The target was an HTH AraC/XylS-type domain-containing protein from Alphaproteobacteria.

Target sequence: MLDIAVAQIRAQLQAGDVSIEDAARSMDTSVRTLQRELQQAGADFRSLTSAVRIERATELLMGTNVSVTSISEELGYSSPAGFSRAFRKATGLGPREFRSTDPGNDRRGVKWQDAFVAPMG

Starting binder sequence: MSKEDDEYFEIFVIVLKIRNSKSPSGNPRLRESVKEKLFRYFQEFDLTDSEDRIVAKLIYAVDKGGDTLSNKEFAQVLKLLYKLKERRKAQ

Modelled complex:
Amino acid sequence: MLDIAVAQIRAQLQAGDVSIEDAARSMDTSVRTLQRELQQAGADFRSLTSAVRIERATELLMGTNVSVTSISEELGYSSPAGFSRAFRKATGLGPREFRSTDPGNDRRGVKWQDAFVAPMG
Amino acid sequence: MSKEDDEYFEIFVIVLKIRNSKSPSGNPRLRESVKEKLFRYFQEFDLTDSEDRIVAKLIYAVDKGGDTLSNKEFAQVLKLLYKLKERRKAQ
């Protein structure tokens, strides 16, 4: 269920408009049934749609040199400012800040597996 | 969509949820389930020292709350997820 719903959201984002009604129709189910099945999986349609948009924004910011304006247009925002606010709300940084953030070049010696034992030790 | 893409997106959603958690509230079983999924995902990669540190901070945030990650640290987590997804595709 969840994988199918995500696939529908991704396809609809490509077409420029995302609605639960269209997703339910494409999945041969009702909106009510789709909402209930997502809730049982610990999700909801609005939050999944937001995650898909932010994931796509992250891909474009990291994997391309396209401008913030172009990303805003691709994702269907009415303005670059609207996109920047939504992205900051989701990630804590504006898109330009996100793109320029250092990927980390820090200290040696800590393996991530150690965090499962006593990270504050 | 590939199984790898589905795994990536599941982890991406988990990471967003960790960020929005305040402090670790109440459900140790849920936190252990989340840490188990993160462990299974990240063990498939040969991480650099800096990547190890980023993952360790993410795992720490599962127990202590997403507000223990700064905005910069959270961006580093998201950038790492993208890089690992791309690294996996190049194989």
């Amino acid at each position: 269920m969840l994988d199918i719903a995500v696939a529908q959201i991704r396809a609809q984002l490509q077409a420029g408009d995302v609605s639960i009604e269209d997703a339910a129709r494409s999945m041969d189910t009702s909106v009510r049934t789709l909402q209930r099945e997502l809730q049982q999986a610990g999700a909801d349609f609005r939050s999944l749609t937001s995650a898909v948009r932010i994931e796509r924004a992250t891909e474009l910011l990291m994997g391309t040199n396209v401008s913030v304006t172009s990303i805003s247009e691709e994702l269907g925002y009415s303005s670059p400012a609207g996109f920047s606010r939504a992205f900051r709300k989701a990630t804590g940084l504006g898109p330009r800040e996100f793109r320029s953030t250092d990927p980390g070049n820090d200290r040696r010696g800590v393996k991530w597996q150690d965090a499962f034992v006593a990270p504050m030790g | 969509m590939s199984k790898e893409d589905d795994e990536y997106f599941e982890i991406f959603v988990i990471v967003l949820k960790i960020r929005n958690s305040k402090s670790p509230s109440g459900n140790p079983r849920l936190r252990e389930s989340v840490k188990e999924k993160l462990f299974r995902y990240f063990q498939e990669f040969d991480l650099t020292d800096s990547e190890d540190r980023i993952v360790a901070k993410l795992i720490y945030a599962v127990d202590k709350g997403g507000d223990t990650l700064s905005n910069k640290e959270f961006a580093q987590v998201l950038k790492l997820l993208y890089k690992l997804k791309e690294r996996r595709k190049a194989q």

All structures and binding outcomes described here were predicted by computation, and none was measured in an experiment.

The first mutant had tyrosine in place of the binder's Phe9, which lay against target Val6, Ala51, Val52 and Glu55, and alanine in place of Lys35, which touched target Phe116. It was expected to be a weaker binder, so the starting design remained the running best. Tyr9 hydrogen-bonded to target Arg10 but left Ala51 and Val52, and Ala35 made no lasting contact. The new bond may have been poor compensation for the lost nonpolar packing.

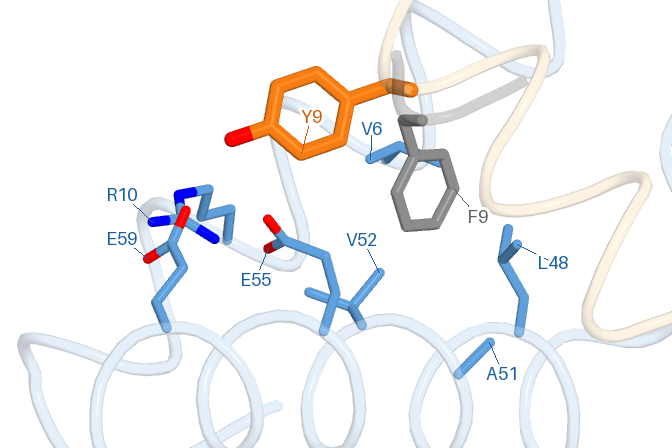
Tyrosine (orange) in place of Phe9 (gray), with target residues in blue, including Val6, Arg10, Ala51 and Val52. Here and below, any dashes link polar atoms that lie close in one sampled model; a bond that most other predictions lack is treated as absent in the text.

Glutamate in place of Gln43, a neighbor of target Trp112, was paired with glycine in place of Asp52, which formed a salt bridge with target Lys111. Predicted binding was essentially unchanged, and neither edit was kept. Glu43 still met Trp112, while Gly52 only grazed the target, suggesting that the salt bridge was dispensable.

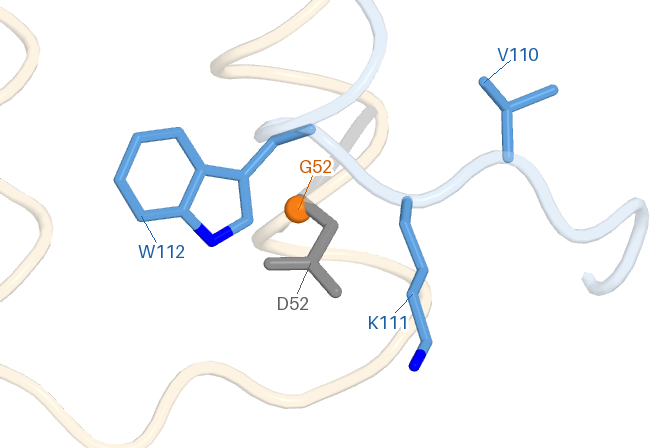
Glycine in place of Asp52, beside target Val110, Lys111 and Trp112.

The next mutant carried lysine in place of Phe42, which rested on target Trp112, and aspartate in place of Tyr60, which had no stable target contact. A weaker binder was expected. The binder shifted, neither new residue held a contact, and its Phe39 lost target Trp112 and Phe116. Exchanging aromatic rings for charges probably disrupted this nonpolar cluster, though either edit could have been responsible.

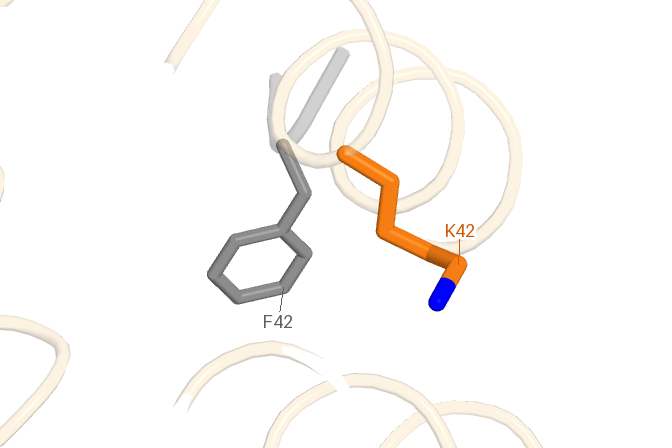
Lysine in place of Phe42, with the earlier binder superimposed on the new pose.

Phenylalanine in place of Tyr8, which leaned on target Glu55, came with glutamate in place of Asp52, the partner of target Lys111. This mutant was expected to bind about as well as the running best. Phe8 preserved its contact, so the hydroxyl appeared unnecessary. Glu52 touched target Lys111 and Trp112 without forming a salt bridge.

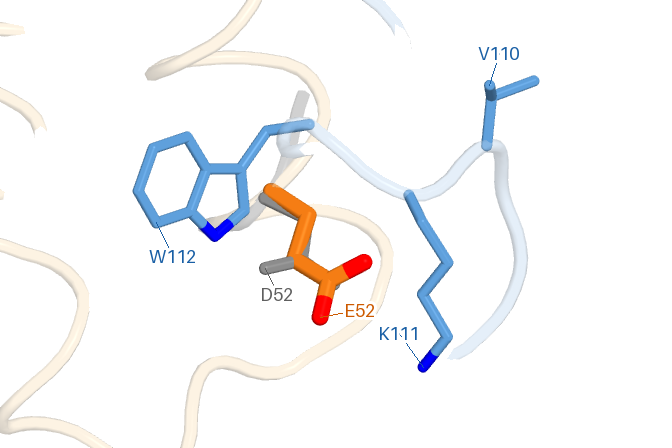
Glutamate in place of Asp52, near target Val110, Lys111 and Trp112.

In helix 2, histidine was put in place of Lys35 and tryptophan in place of Phe39. Both original residues touched target Phe116, and Phe39 also met Trp112. The prediction was for neither a stronger nor a weaker binder. Those contacts survived, and Trp39 also reached target Gln113. The larger ring seemed to fit while adding little.

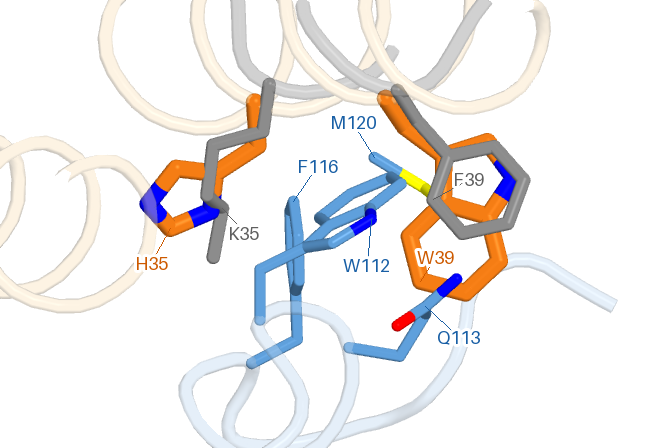
Tryptophan in place of Phe39 and histidine in place of Lys35, with target Trp112, Gln113 and Phe116.

Another mutant had glutamine in place of Phe9, which covered target Val6, Ala51, Val52 and Glu55, and methionine in place of Phe39, which adjoined target Trp112 and Phe116. It was expected to be a weaker binder than the running best. Gln9 retained only Glu55, and Met39 had no persistent partner. Both nonpolar patches probably suited a broad hydrophobic ring, although the two losses could not be weighed separately.

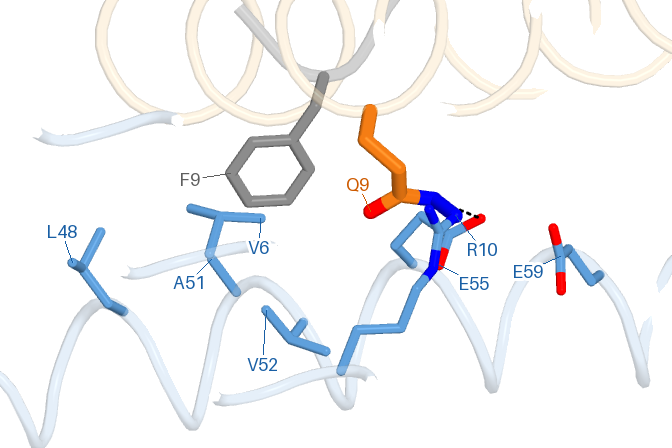
Glutamine in place of Phe9, among target Val6, Ala51, Val52 and Glu55.

Helix 3 received phenylalanine in place of Asp52, which paired with target Lys111, and isoleucine in place of Val55, which touched target Trp112. Expected affinity stayed level. Phe52 lay against target Val110, Trp112 and Phe116, but binder residues 55 and 59 both lost Trp112. The new packing may simply have displaced the old.

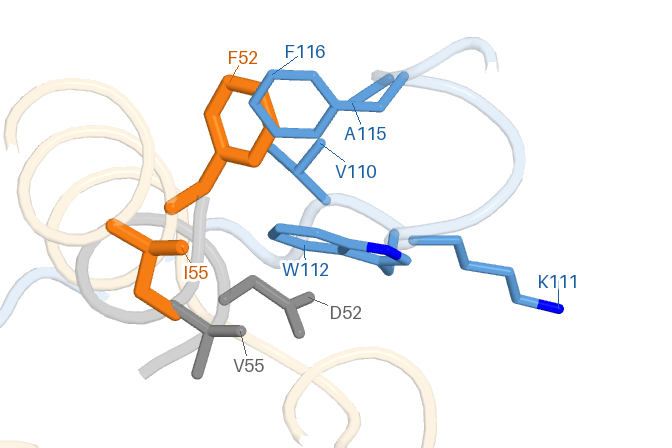
Phenylalanine in place of Asp52 and isoleucine in place of Val55, with target Val110, Trp112 and Phe116.

Proline in place of Asp6, whose charge sat near that of target Asp3, was combined with asparagine in place of Lys35, next to target Phe116. No appreciable change in binding was predicted. Asn35 kept the contact and Pro6 made none. Relieving the repulsion between the two aspartates apparently brought little net benefit.

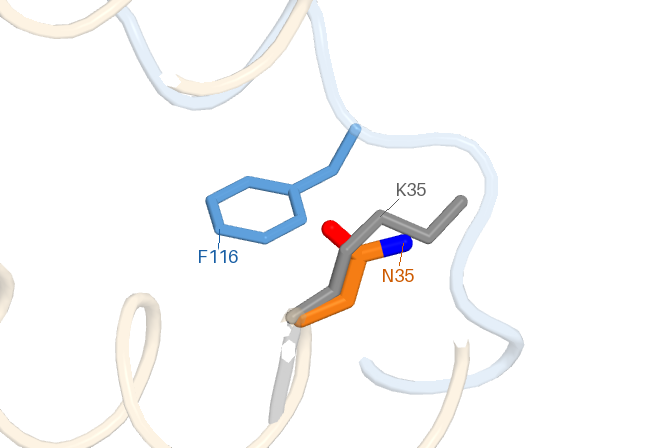
Asparagine in place of Lys35, beside target Phe116.

Next came alanine in place of Asp52, the salt-bridge partner of target Lys111, and valine in place of Ile54, which brushed target Pro103. The mutant was expected to match the running best. Neither smaller residue engaged the target, and binder Val55 and Ile59 lost target Trp112. The contacts did not explain why these losses were tolerated.

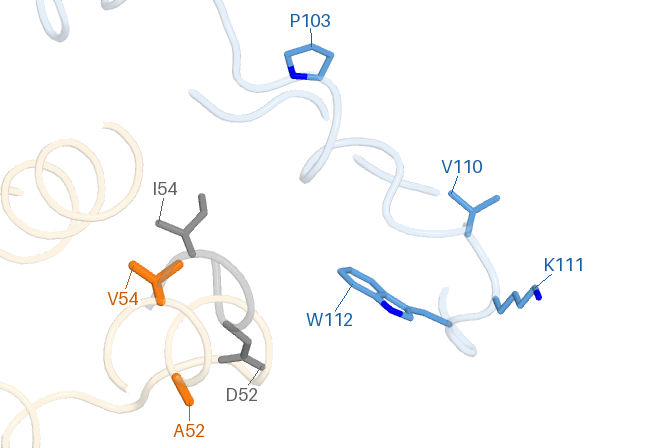
Alanine in place of Asp52 and valine in place of Ile54, with target Pro103, Lys111 and Trp112.

Glutamate in place of Asp49, at the fringe of target Arg107 and Arg108, accompanied isoleucine in place of Val55, against target Trp112. Computed binding was about the same. Glu49 only skimmed Arg107, so the longer acid gained no salt bridge. Ile55 stayed on Trp112, which gained binder Ala56 as a neighbor and lost Ile59, perhaps an even exchange.

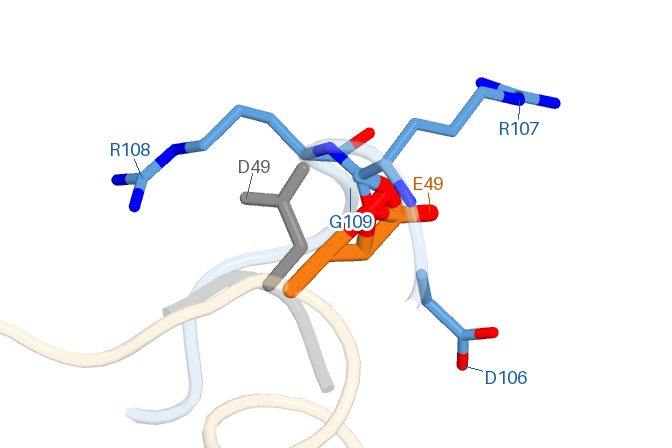
Glutamate in place of Asp49, near target Asp106, Arg107 and Arg108.

The following mutant had leucine in place of Ile59, which contacted target Trp112, Ala115 and Phe116, and glycine in place of Lys72, which contacted target Thr101. A comparable binder was expected. Leu59 held both aromatic partners, as suited a similar hydrophobic side chain. Gly72 nearly lost Thr101, suggesting that this contact contributed little.

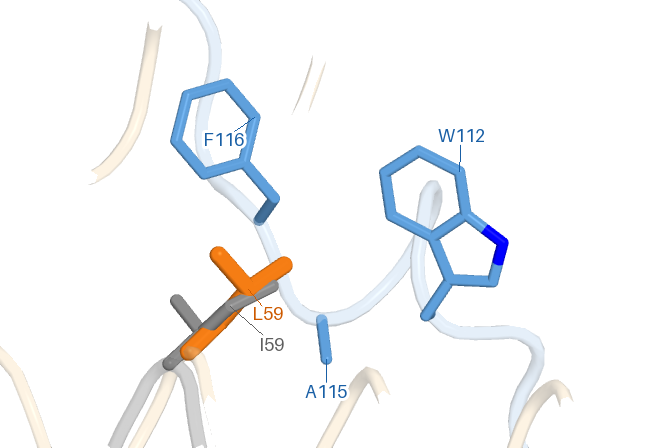
Leucine in place of Ile59, with target Trp112, Ala115 and Phe116.

Arginine in place of Leu16, which sat against target Ala51, was tried with leucine in place of Lys35, beside target Phe116. This mutant was expected to be a much weaker binder. Leu35 maintained its contact, whereas Arg16 made only glancing contact with target Ser50, Ala51 and Ala90. The likelier cause was the arginine, whose charge would be costly to bury among small, uncharged residues, but it was not tested alone.

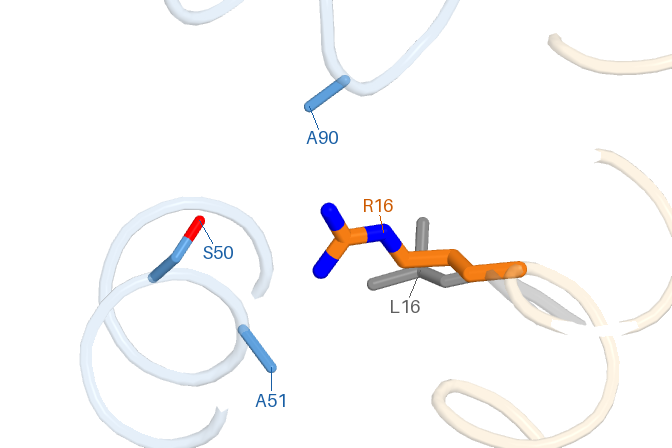
Arginine in place of Leu16, facing target Ser50, Ala51 and Ala90.

Phenylalanine was put in place of Lys64, which just reached target Met120, and glutamate in place of Gln76, which hydrogen-bonded to the backbone of target Asp102. Predicted affinity hardly moved. Phe64 found no partner, while Glu76 met target Pro103 and bonded to the backbone of Gly104. One hydrogen bond plausibly stood in for the other.

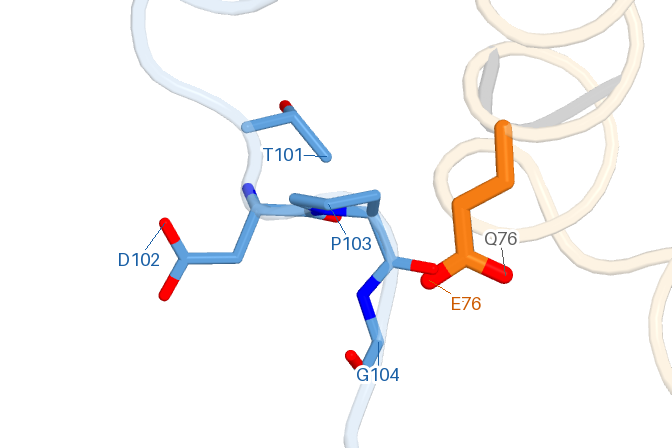
Glutamate in place of Gln76, along target Thr101 to Gly104.

Valine in place of Gln43, adjacent to target Trp112, was joined by methionine in place of Ile59, adjacent to target Trp112, Ala115 and Phe116. The mutant was expected to bind much like the starting design, still the running best. Neither new residue stayed in contact, and binder Leu47 also left Trp112, so the contacts alone did not account for the outcome.

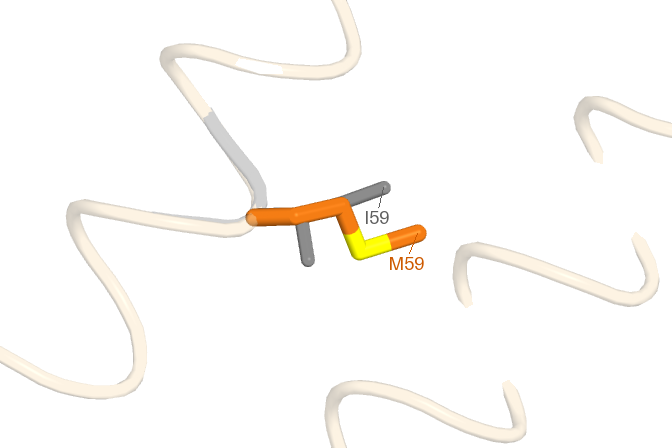
Methionine in place of Ile59, with the earlier binder overlaid on the new pose.

Helix 4 received leucine in place of Gln76, which bonded to the backbone of target Asp102, and arginine in place of Lys83, which touched target Met62. The result was expected to be a stronger binder and became the running best, with both edits carried forward. Leu76 lay along target Thr101, Asp102 and Pro103, Arg83 kept Met62, and binder Lys72 now bonded to the Asp102 backbone. Nonpolar packing against this loop may have helped, although the edits were not separated.

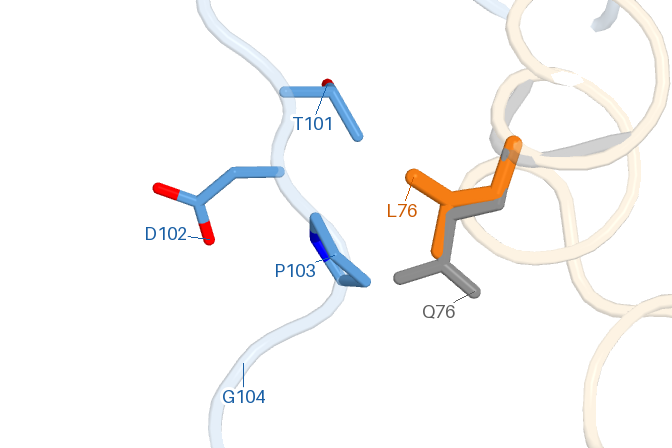
Leucine in place of Gln76, beside target Thr101, Asp102 and Pro103.

On this background, lysine was put in place of Arg19, which grazed target Ala90 and Gly92, and methionine in place of Ile59, then touching target Ala115 and Phe116. Binding was predicted to be similar, and the edits were dropped. Lys19 rested on target Ala90 and Thr91, and Met59 on Trp112 and Phe116. Each edit conserved charge or hydrophobicity, which probably limited its effect.

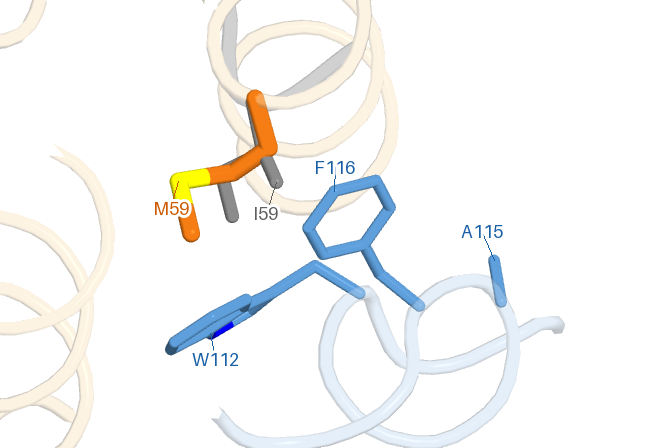
Methionine in place of Ile59, with target Trp112, Ala115 and Phe116.

Glutamate in place of Ser50, now against target Pro103, was coupled with serine in place of Asp52, still paired with target Lys111. This mutant was expected to be on a par with the running best. Glu50 kept Pro103 and Ser52 touched target Trp112. Again the salt bridge seemed expendable, as is common where water competes for surface charges.

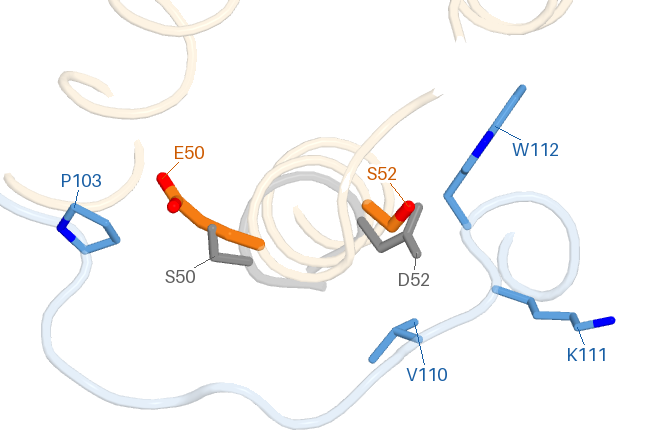
Serine in place of Asp52 and glutamate in place of Ser50, with target Pro103, Lys111 and Trp112.

Tyrosine in place of Val13, which scarcely reached target Ala51, came with glycine in place of Leu78, which lay against target Thr91 and Phe98. A stronger binder was expected, and both edits entered the running best. Tyr13 spread across target Ala43, Ser47, Leu48 and Ala51 and hydrogen-bonded to Ser47, while Gly78 made only faint contacts. Binder Phe9, Leu16 and Arg19 also gained partners. A closer fit along helix 1 probably outweighed the lost leucine packing, though the glycine might itself have helped the binder settle.

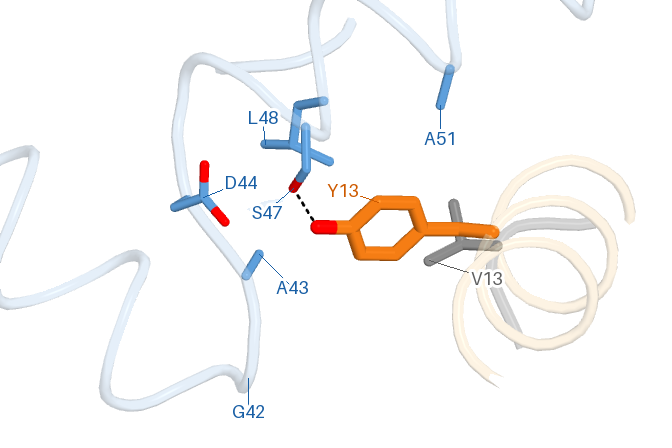
Tyrosine in place of Val13, with target Ala43, Ser47, Leu48 and Ala51.

A further mutant had phenylalanine in place of Arg19, which now touched target Thr91 and bonded to the backbone of Lys89, and serine in place of Ala56, which touched target Trp112. It was expected to be a weaker binder and was not kept. Phe19 met target Ala90, Thr91 and Gly92, but its ring could not supply the hydrogen bond. Binder Ser56 and Phe42 both lost Trp112. Either the missing bond or the looser packing could have been the cause.

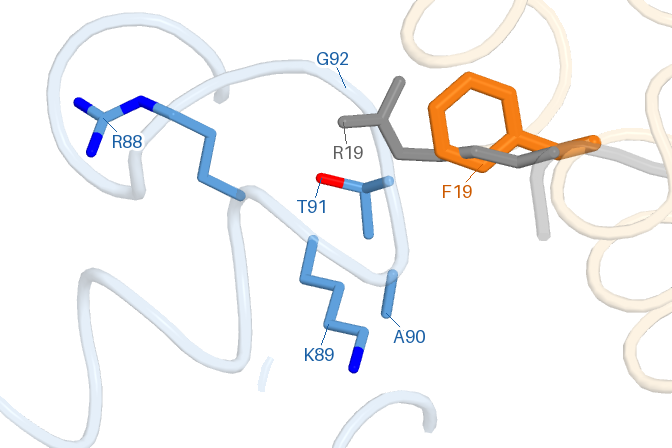
Phenylalanine in place of Arg19, along target Arg88 to Gly92.

The best design overall thus carried tyrosine in place of Val13, leucine in place of Gln76, glycine in place of Leu78 and arginine in place of Lys83. It was expected to be a much stronger binder than the starting design, and its interface was modelled with confidence.

Its sequence was: MSKEDDEYFEIFYIVLKIRNSKSPSGNPRLRESVKEKLFRYFQEFDLTDSEDRIVAKLIYAVDKGGDTLSNKEFALVGKLLYRLKERRKAQ

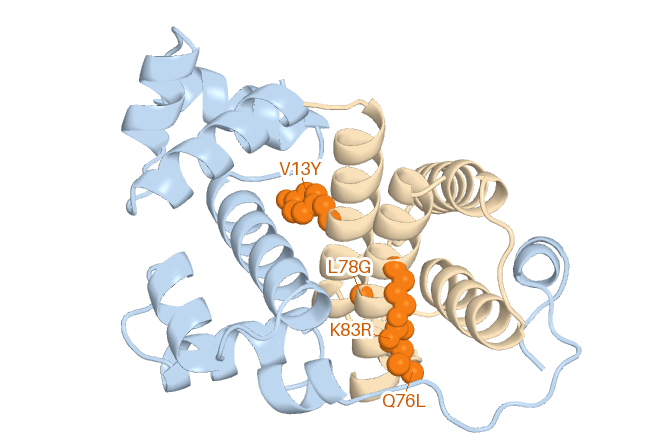
The final complex, with the target pale blue, the binder pale orange and the side chains that differ from the start as orange spheres.

Taken together, the predictions favored a largely nonpolar face on binder helix 1, with Phe9, Phe12, Tyr13 and Leu16 surrounding target Ala51, and Arg19 donating a hydrogen bond to the target backbone. On helix 4, they favored Leu76 against the target loop from Thr101 to Pro103, together with Arg83, which formed a salt bridge with target Asp102 in the final model. Binder Lys79 bonded to the nearby target backbone but was never varied. Around target Trp112 and Phe116, aromatic rings at binder positions 39 and 42 appeared preferable, whereas positions 43, 52, 55 and 59 tolerated substitution without gain.

Because edits always came in pairs, these preferences remained inferences. With that caution, the predictions argued against adding polar groups at binder position 9, removing the rings at 39 or 42, combining phenylalanine at 19 with serine at 56 and, most strongly, putting a bulky charged residue in place of Leu16.